The target is a bacterial toxin, with the sequence: MAVVQRTAQAEEDLIELWLYIVQDNLTAADRVLDEIEECFHTLADNPLMGRLRPDIAPELRYFVVGKYLILYRTVQNGVQIVRVIHGARDLPNLF

The starting binder is a nanobody, numbered sequentially along its chain like the target: DVQLVESGGGLVQPGGSLRLSCAASESIASIYLMAWYRQGPGEQRELVAVISSSGRTRYADSVKGRFTISRDNAKNMVYLLMSNLRPEDTAVYYCNRRTSPPWGQGTQVTVSS

Here is the predicted structure of the unmutated complex.
């Protein structure tokens, strides 16, 4: 089974995005989080699927789901999720 | 379906403490987020606290510093330790995995002198 690892910051990002949505739309919050986590499994099965961004950090890749960017690195037999952030943010300033 | 049963509510004076319990019928170890909500008279249900499977927590501003959420995956329990209670904390308290129905019966907390 391909693995999905999460950094501490990725876990914080997931909680914060869920909290942001839940204040306005309880149903949407769960749906968005489910879509993002499904994408984690897709990326774990296909680790090279995201586009490389070595300009931000070595071996960093990103993939878009809805309005969010998943920033990750490949690991043996899967991925490590580094960040989950709202799109259009200035990525270099987040590291 | 995971069934959740809330307990531990009661009548307490301002400044008092209560510990709420949430018993799950199935394992919660794989459930990423568990949360406590509350609903006061005539109000919408609001989020109080959330805890991730790794133990990371977040709190509503109104309870920050007074309430502590915890989970015991081995016992399939989630807890809410409430300290320094105020009359505005009066509500029916519910636990759930994120926002998903069905909701349990809840447990009433009443803070009054």
């Amino acid at each position: 089974m391909a693995v999905v690892q999460r950094t501490a910051q990725a876990e914080e990002d997931l909680i914060e995005l869920w909290l942001y949505i839940v204040q306005d739309n309880l149903t949407a919050a769960d749906r968005v989080l489910d879509e993002i986590e499904e994408c984690f499994h897709t990326l774990a099965d296909n680790p090279l699927m995201g586009r490389l961004r070595p300009d931000i950090a070595p071996e960093l890749r990103y993939f878009v789901v809805g309005k969010y960017l998943i920033l990750y690195r490949t690991v043996q037999n899967g991925v490590q999720i580094v960040r989950v952030i709202h799109g259009a943010r200035d990525l270099p300033n987040l590291f | 379906d995971v069934q959740l049963v809330e307990s531990g509510g009661g009548l307490v004076q301002p400044g008092g403490s209560l510990r709420l319990s949430c018993a799950a019928s199935e394992s919660i170890a794989s459930i990423y987020l568990m949360a406590w909500y509350r609903q006061g008279p005539g109000e919408q249900r609001e989020l109080v606290a959330v805890i991730s499977s790794s133990g990371r927590t977040r709190y509503a501003d109104s309870v920050k510093g007074r309430f502590t959420i915890s989970r015991d995956n081995a016992k399939n329990m989630v807890y809410l330790l409430m300290s320094n209670l105020r009359p505005e904390d009066t509500a029916v308290y519910y636990c759930n995995r994120r926002t998903s129905p069905p909701w349990g019966q809840g447990t009433q907390v009443t803070v009054s002198s």

All the structures and effects on binding described here are predicted by computation, and none has been measured.

The first variant, S52N+R58Y in the binder's CDR2, leaves predicted binding essentially unchanged. R58 forms salt bridges with the target's E12 and E16 and lies against its I15 and L19; tyrosine keeps only L19. At position 52, asparagine rests on I15, which serine only grazes. A new contact may offset the lost charge pairs, but the two effects cannot be separated. The starting sequence remains the working design.

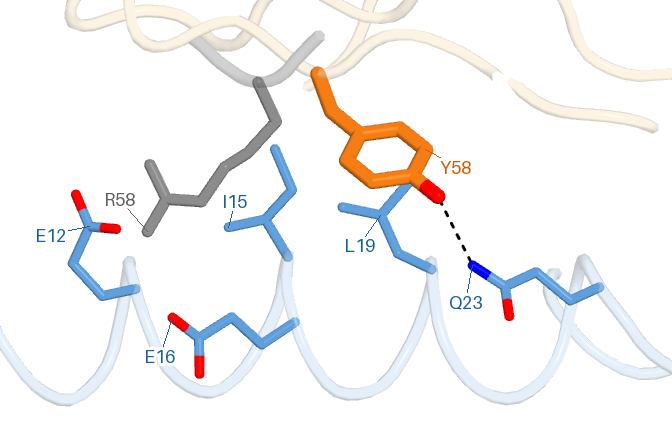
R58Y near the target's E12, I15, E16 and L19, with the old side chain in gray, the new one in orange and target residues in blue. The close-ups each come from a single predicted structure, whose polar contacts are dashed; the text counts only contacts that most of the models share.

Y32F+R58K is predicted to strengthen binding greatly and becomes the working design. In CDR1, Y32 touches the target's L14, while phenylalanine reaches both L14 and E11. K58 preserves arginine's salt bridges to E12 and E16 and its contacts with I15 and L19. Removing the tyrosine hydroxyl may let the ring settle more comfortably against the helix, although either mutation could be responsible for the gain.

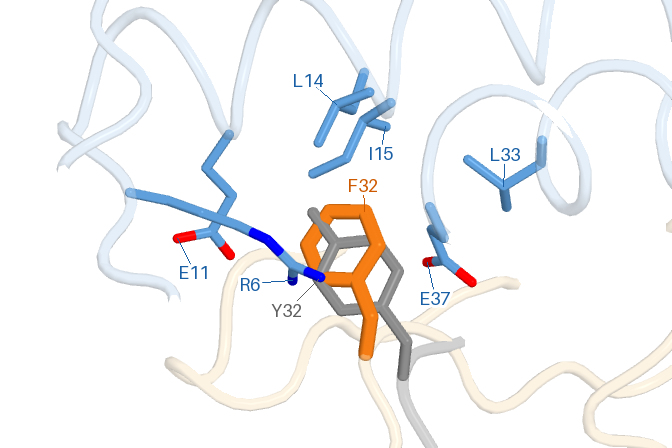
Y32F beside the target's R6, E11, L14, I15 and E37.

With R98Y in CDR3, predicted binding is reduced. The binder's R98 pairs with the target's D30 and D34. Tyrosine still lies against D30 and adds a contact with the target's L33, but forms neither salt bridge. A bulky, neutral ring seems a poor match for this acidic patch, whether through its size or its lack of charge. R98 is retained.

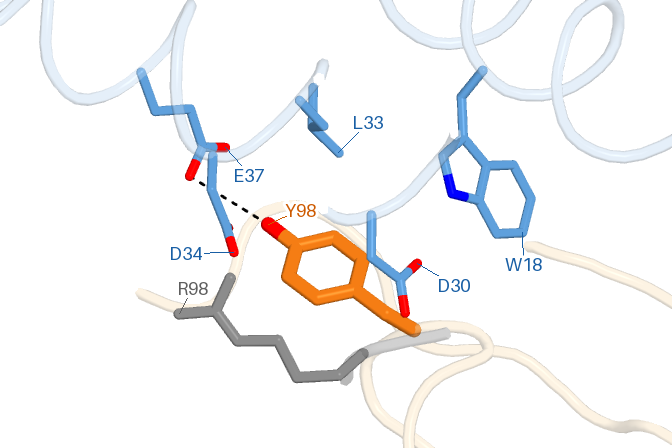
R98Y with the target's W18, D30, L33 and D34.

S52D+S54T ranks far worse than the working design. D52 gains contact with the target's I15, but threonine at 54 loses serine's hydrogen bond to E11 and only brushes that residue. The aspartate also brings negative charge close to E11, so repulsion may compound the loss of the hydrogen bond. Both serines stay.

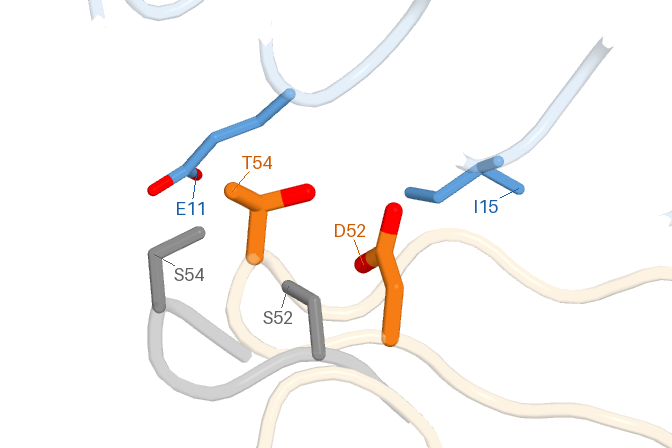
S52D+S54T facing the target's E11 and I15.

For S52Y+S53N, predicted binding falls sharply, and the pair is discarded. Both of the binder's serines sit at the edge of contact with the target's E11, and S52 is also near I15. The variant cannot be placed reliably on the target, so its new contacts are unknown. One possibility is that this part of CDR2 lacks room for the larger side chains.

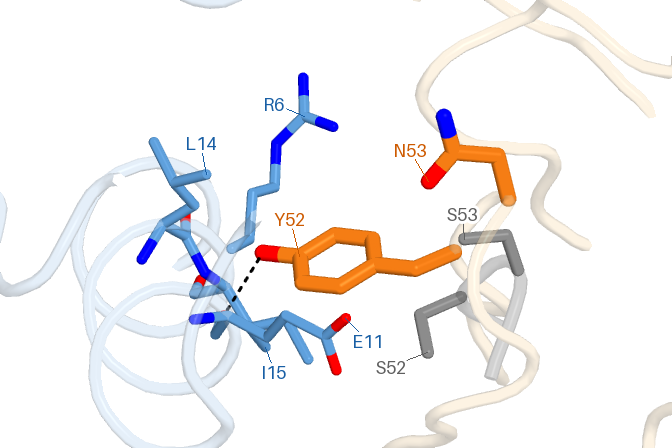
S52Y+S53N near the target's R6, E11, L14 and I15.

The CDR1 mutation L33I is predicted to weaken binding. Leucine and isoleucine both lie against the target's W18, so the contacts do not explain the difference. Isoleucine branches closer to the backbone, which could alter the fit against the tryptophan even though size and hydrophobicity are conserved. The binder keeps L33.

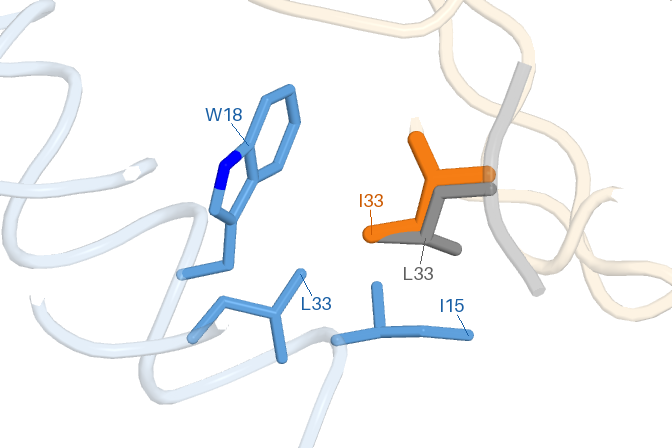
The binder's L33I beside the target's I15, W18 and L33.

V50F, in CDR2, ranks much worse and is not kept. Valine touches the target's W18, whereas phenylalanine spreads across I15, W18 and L19. Elsewhere, however, the binder's L47 loses contact with V22, K58 loses its salt bridge to E12, and R98 loses its bridge to D30. The ring probably takes up more space than is available, gaining local contact at the expense of the wider fit.

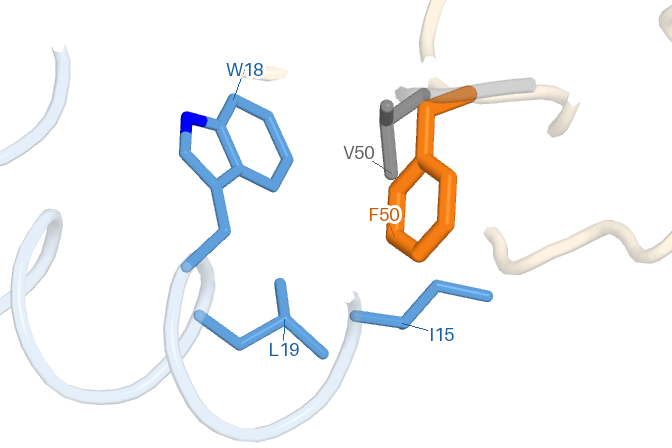
V50F against the target's I15, W18 and L19.

R56V leaves predicted binding about where it was. The binder's R56 forms a salt bridge with the target's E12 and touches I15. Valine keeps the I15 contact, and the binder's L33 now reaches I15 too. The salt bridge appears dispensable, or is offset by the nonpolar contact. With no clear gain, the working design retains R56.

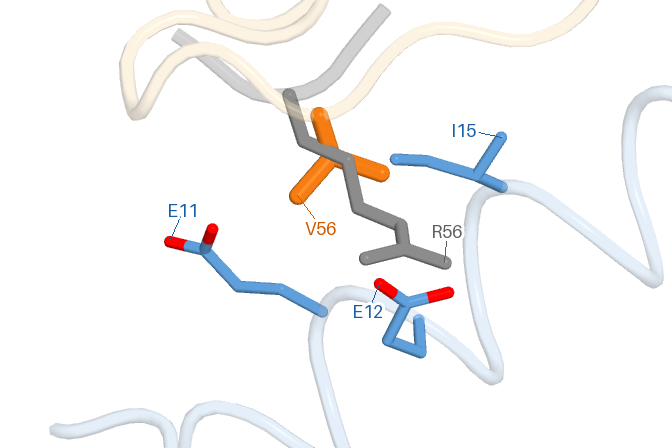
R56V with the target's E11, E12 and I15.

Predicted binding is reduced by F32I+S54T. Isoleucine at 32 touches the target's I15 in place of the E11 and L14 covered by phenylalanine. T54 hydrogen-bonds to E12 instead of E11, and the binder's K58 loses its salt bridge to E12. The missing ring and the rearranged polar contacts are both plausible causes. This is another unfavorable pair containing S54T, but neither isolates it, and the working design is unchanged.

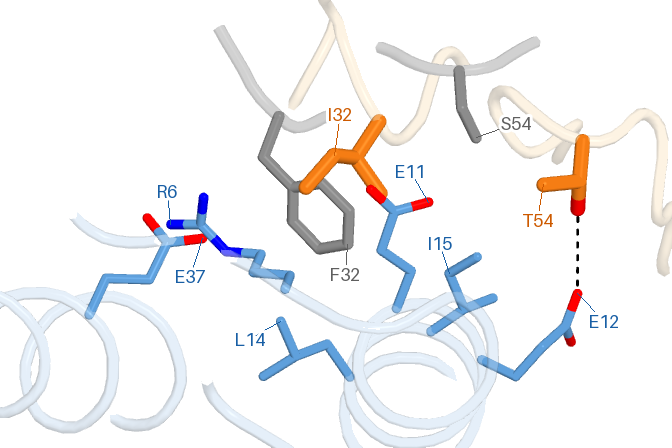
F32I+S54T among the target's E11, E12, L14 and I15.

S54G+T99A improves predicted binding, and both mutations enter the working design. G54 hydrogen-bonds to the target's E11 through its backbone, replacing the bond made by serine. In CDR3, A99 gives up threonine's hydrogen bond to the backbone of L26, but keeps the contacts with W18 and L26 and its own backbone bond to D30. The binder's S52 also gains contact with I15, while R98 lets go of its salt bridge to D30. Smaller residues may allow the loops to seat better, though the benefit cannot be assigned to either one.

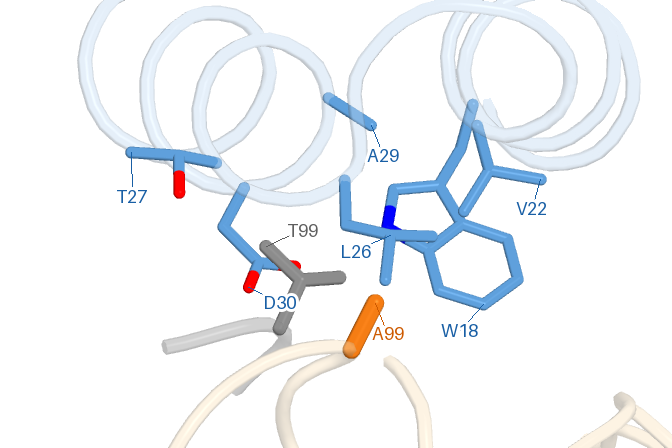
T99A beside the target's W18, L26 and D30.

K58V+S100N ranks worse and is set aside. Valine at 58 retains the target's L19 but loses I15 and the salt bridges to E12 and E16. In CDR3, S100 hydrogen-bonds to D30, whereas asparagine turns toward L26 and bonds to T27. Each mutation removes an interaction with an acidic side chain, and the new contacts apparently do not compensate.

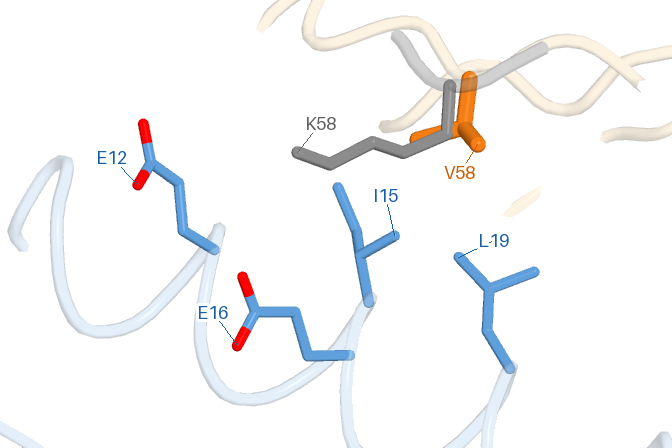
K58V with the target's E12, I15, E16 and L19.

S100R is predicted to weaken binding substantially. Arginine replaces serine's hydrogen bond to the target's D30 with salt bridges to D30 and D34, and the binder's R98 gains bridges to D30 and E37. Yet the backbone hydrogen bond from A99 to D30 disappears. The long side chain may displace the loop from a close fit that matters more than added charge pairs. S100 stays.

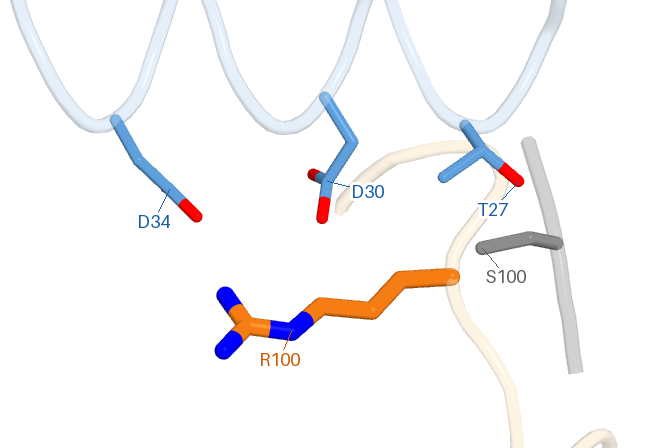
S100R near the target's T27, D30 and D34.

With R98G, predicted binding is effectively unchanged. The binder loses arginine's contact with the target's D30 and its salt bridge to D34, and glycine makes only glancing contact with W18 and D30. The arginine therefore seems to add little overall in this design, which suggests that R98Y suffered more from the ring it introduced than from the charge it removed. The working design keeps R98.

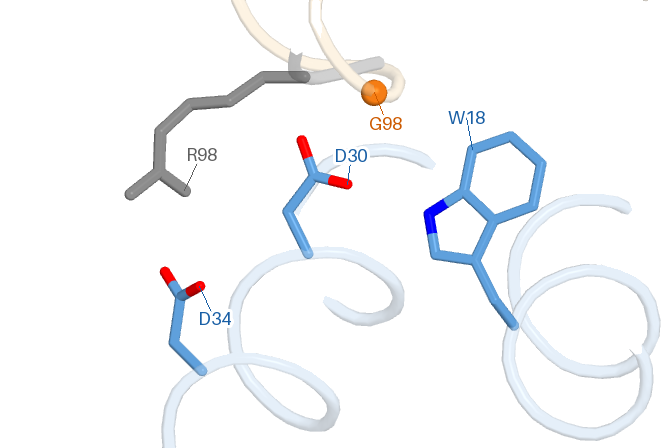
R98G with the target's W18, D30 and D34.

R56E+R98V reduces predicted binding and is not carried forward. Glutamate at 56 touches the target's A8 and E11, but puts a negative charge next to E12, with which arginine forms a salt bridge. V98 stays against D30 without pairing with D34. Since each arginine has been replaced by a neutral residue at no clear cost, repulsion from E12 is a likely explanation, although V98 may contribute.

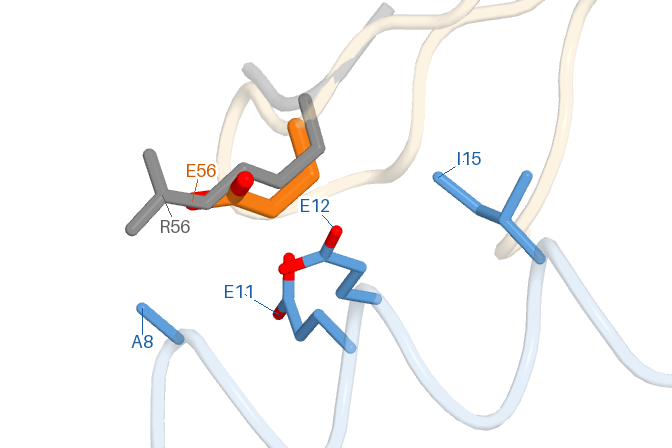
R56E facing the target's A8, E11, E12 and I15.

R56V, now made alongside G54 and A99, ranks better and joins the working design. Here the binder's R56 touches the target's A8 and E12 and pairs with E12, but no longer reaches I15. Valine lies against both E12 and I15, while the binder's V50 loses contact with W18. Earlier, valine merely preserved a contact with I15; here it adds one, which may explain why the same mutation fares differently.

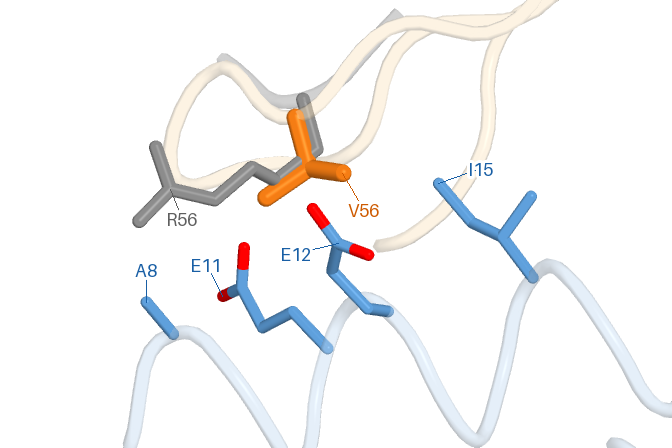
R56V among the target's A8, E11, E12 and I15.

Predicted binding drops steeply with V56M+S100Y, so V56 and S100 remain. Methionine touches the same target residues as valine, E12 and I15. Tyrosine rests against D30 but loses the hydrogen bonds that S100 makes to it through side chain and backbone, and the binder's A99 loses contact with W18. These changes point toward position 100, in keeping with S100R, though a cost from methionine cannot be excluded.

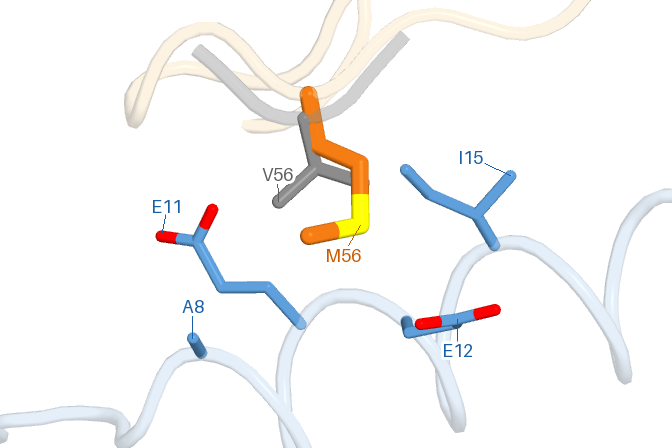
V56M beside the target's A8, E11, E12 and I15.

F32R+S53T ranks far worse and is not adopted. In the working design, F32 lies across the target's R6, E11, L14, I15 and E37. Arginine forms a salt bridge with E37, but gives up the contacts with E11, L14 and I15 and brings its positive charge near R6. T53 lacks even serine's slight contact with E11. Lost nonpolar contact and repulsion at position 32 offer a reasonable explanation, with the share of S53T unknown.

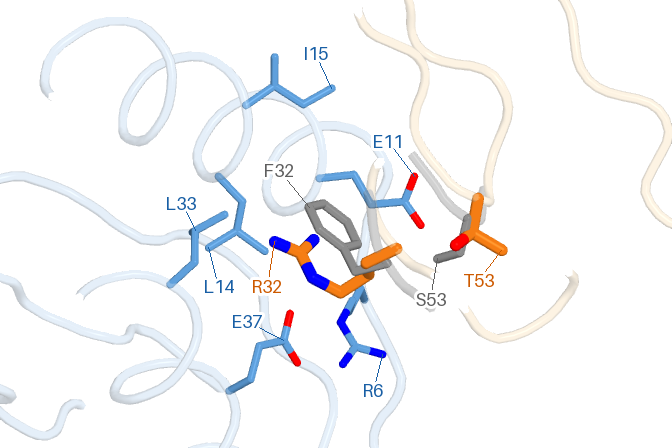
F32R with the target's R6, E11, L14, I15 and E37.

The best design overall carries Y32F+S54G+R56V+R58K+T99A. It ranks far better than the starting nanobody, and its interface is predicted with confidence.

Its sequence is: DVQLVESGGGLVQPGGSLRLSCAASESIASIFLMAWYRQGPGEQRELVAVISSGGVTKYADSVKGRFTISRDNAKNMVYLLMSNLRPEDTAVYYCNRRASPPWGQGTQVTVSS

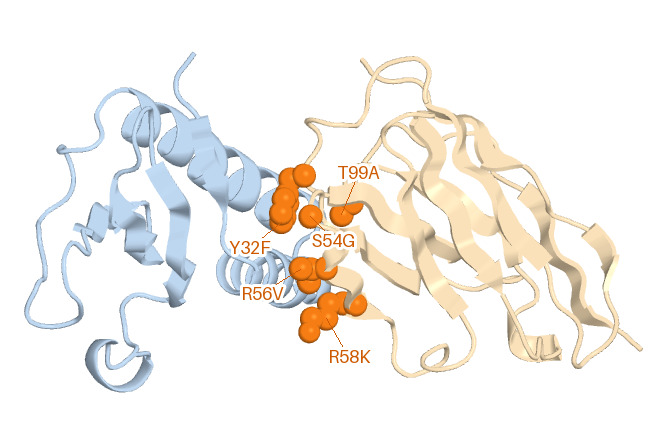
The final complex, with the target in pale blue, the binder in pale orange and the side chains that differ from the start as orange spheres.

On this target, the predictions favor a binder that fits closely over the nonpolar helical surface of L14, I15, W18, L19 and L26 while making polar contacts with the acidic residues around it. At binder position 32 they favor phenylalanine, spanning L14, I15 and their charged neighbors. Around the target's W18, the binder's L33, framework L47 and A99 supply aliphatic contacts. Leucine is preferred to isoleucine at 33, and valine to phenylalanine at 50.

In CDR2, the favored arrangement has small residues at 52 to 54, with S52 and the backbone of G54 bonding to the target's E11. It places a compact hydrophobic residue at 56 against I15, and lysine at 58 to pair with E12 and E16 while covering I15 and L19. In CDR3, the predictions favor A99 and S100 holding the target's D30 through hydrogen bonds, whereas the charge at 98 appears optional. Several of these preferences rest on paired mutations and are less certain individually.

The predictions argue against bulky residues at binder positions 50, 98 and 100, and more tentatively against a large ring at 52, acidic residues facing the target's E11 and E12, and positive charge beside its R6. Added contacts or salt bridges are not favored when they come at the expense of the surrounding fit.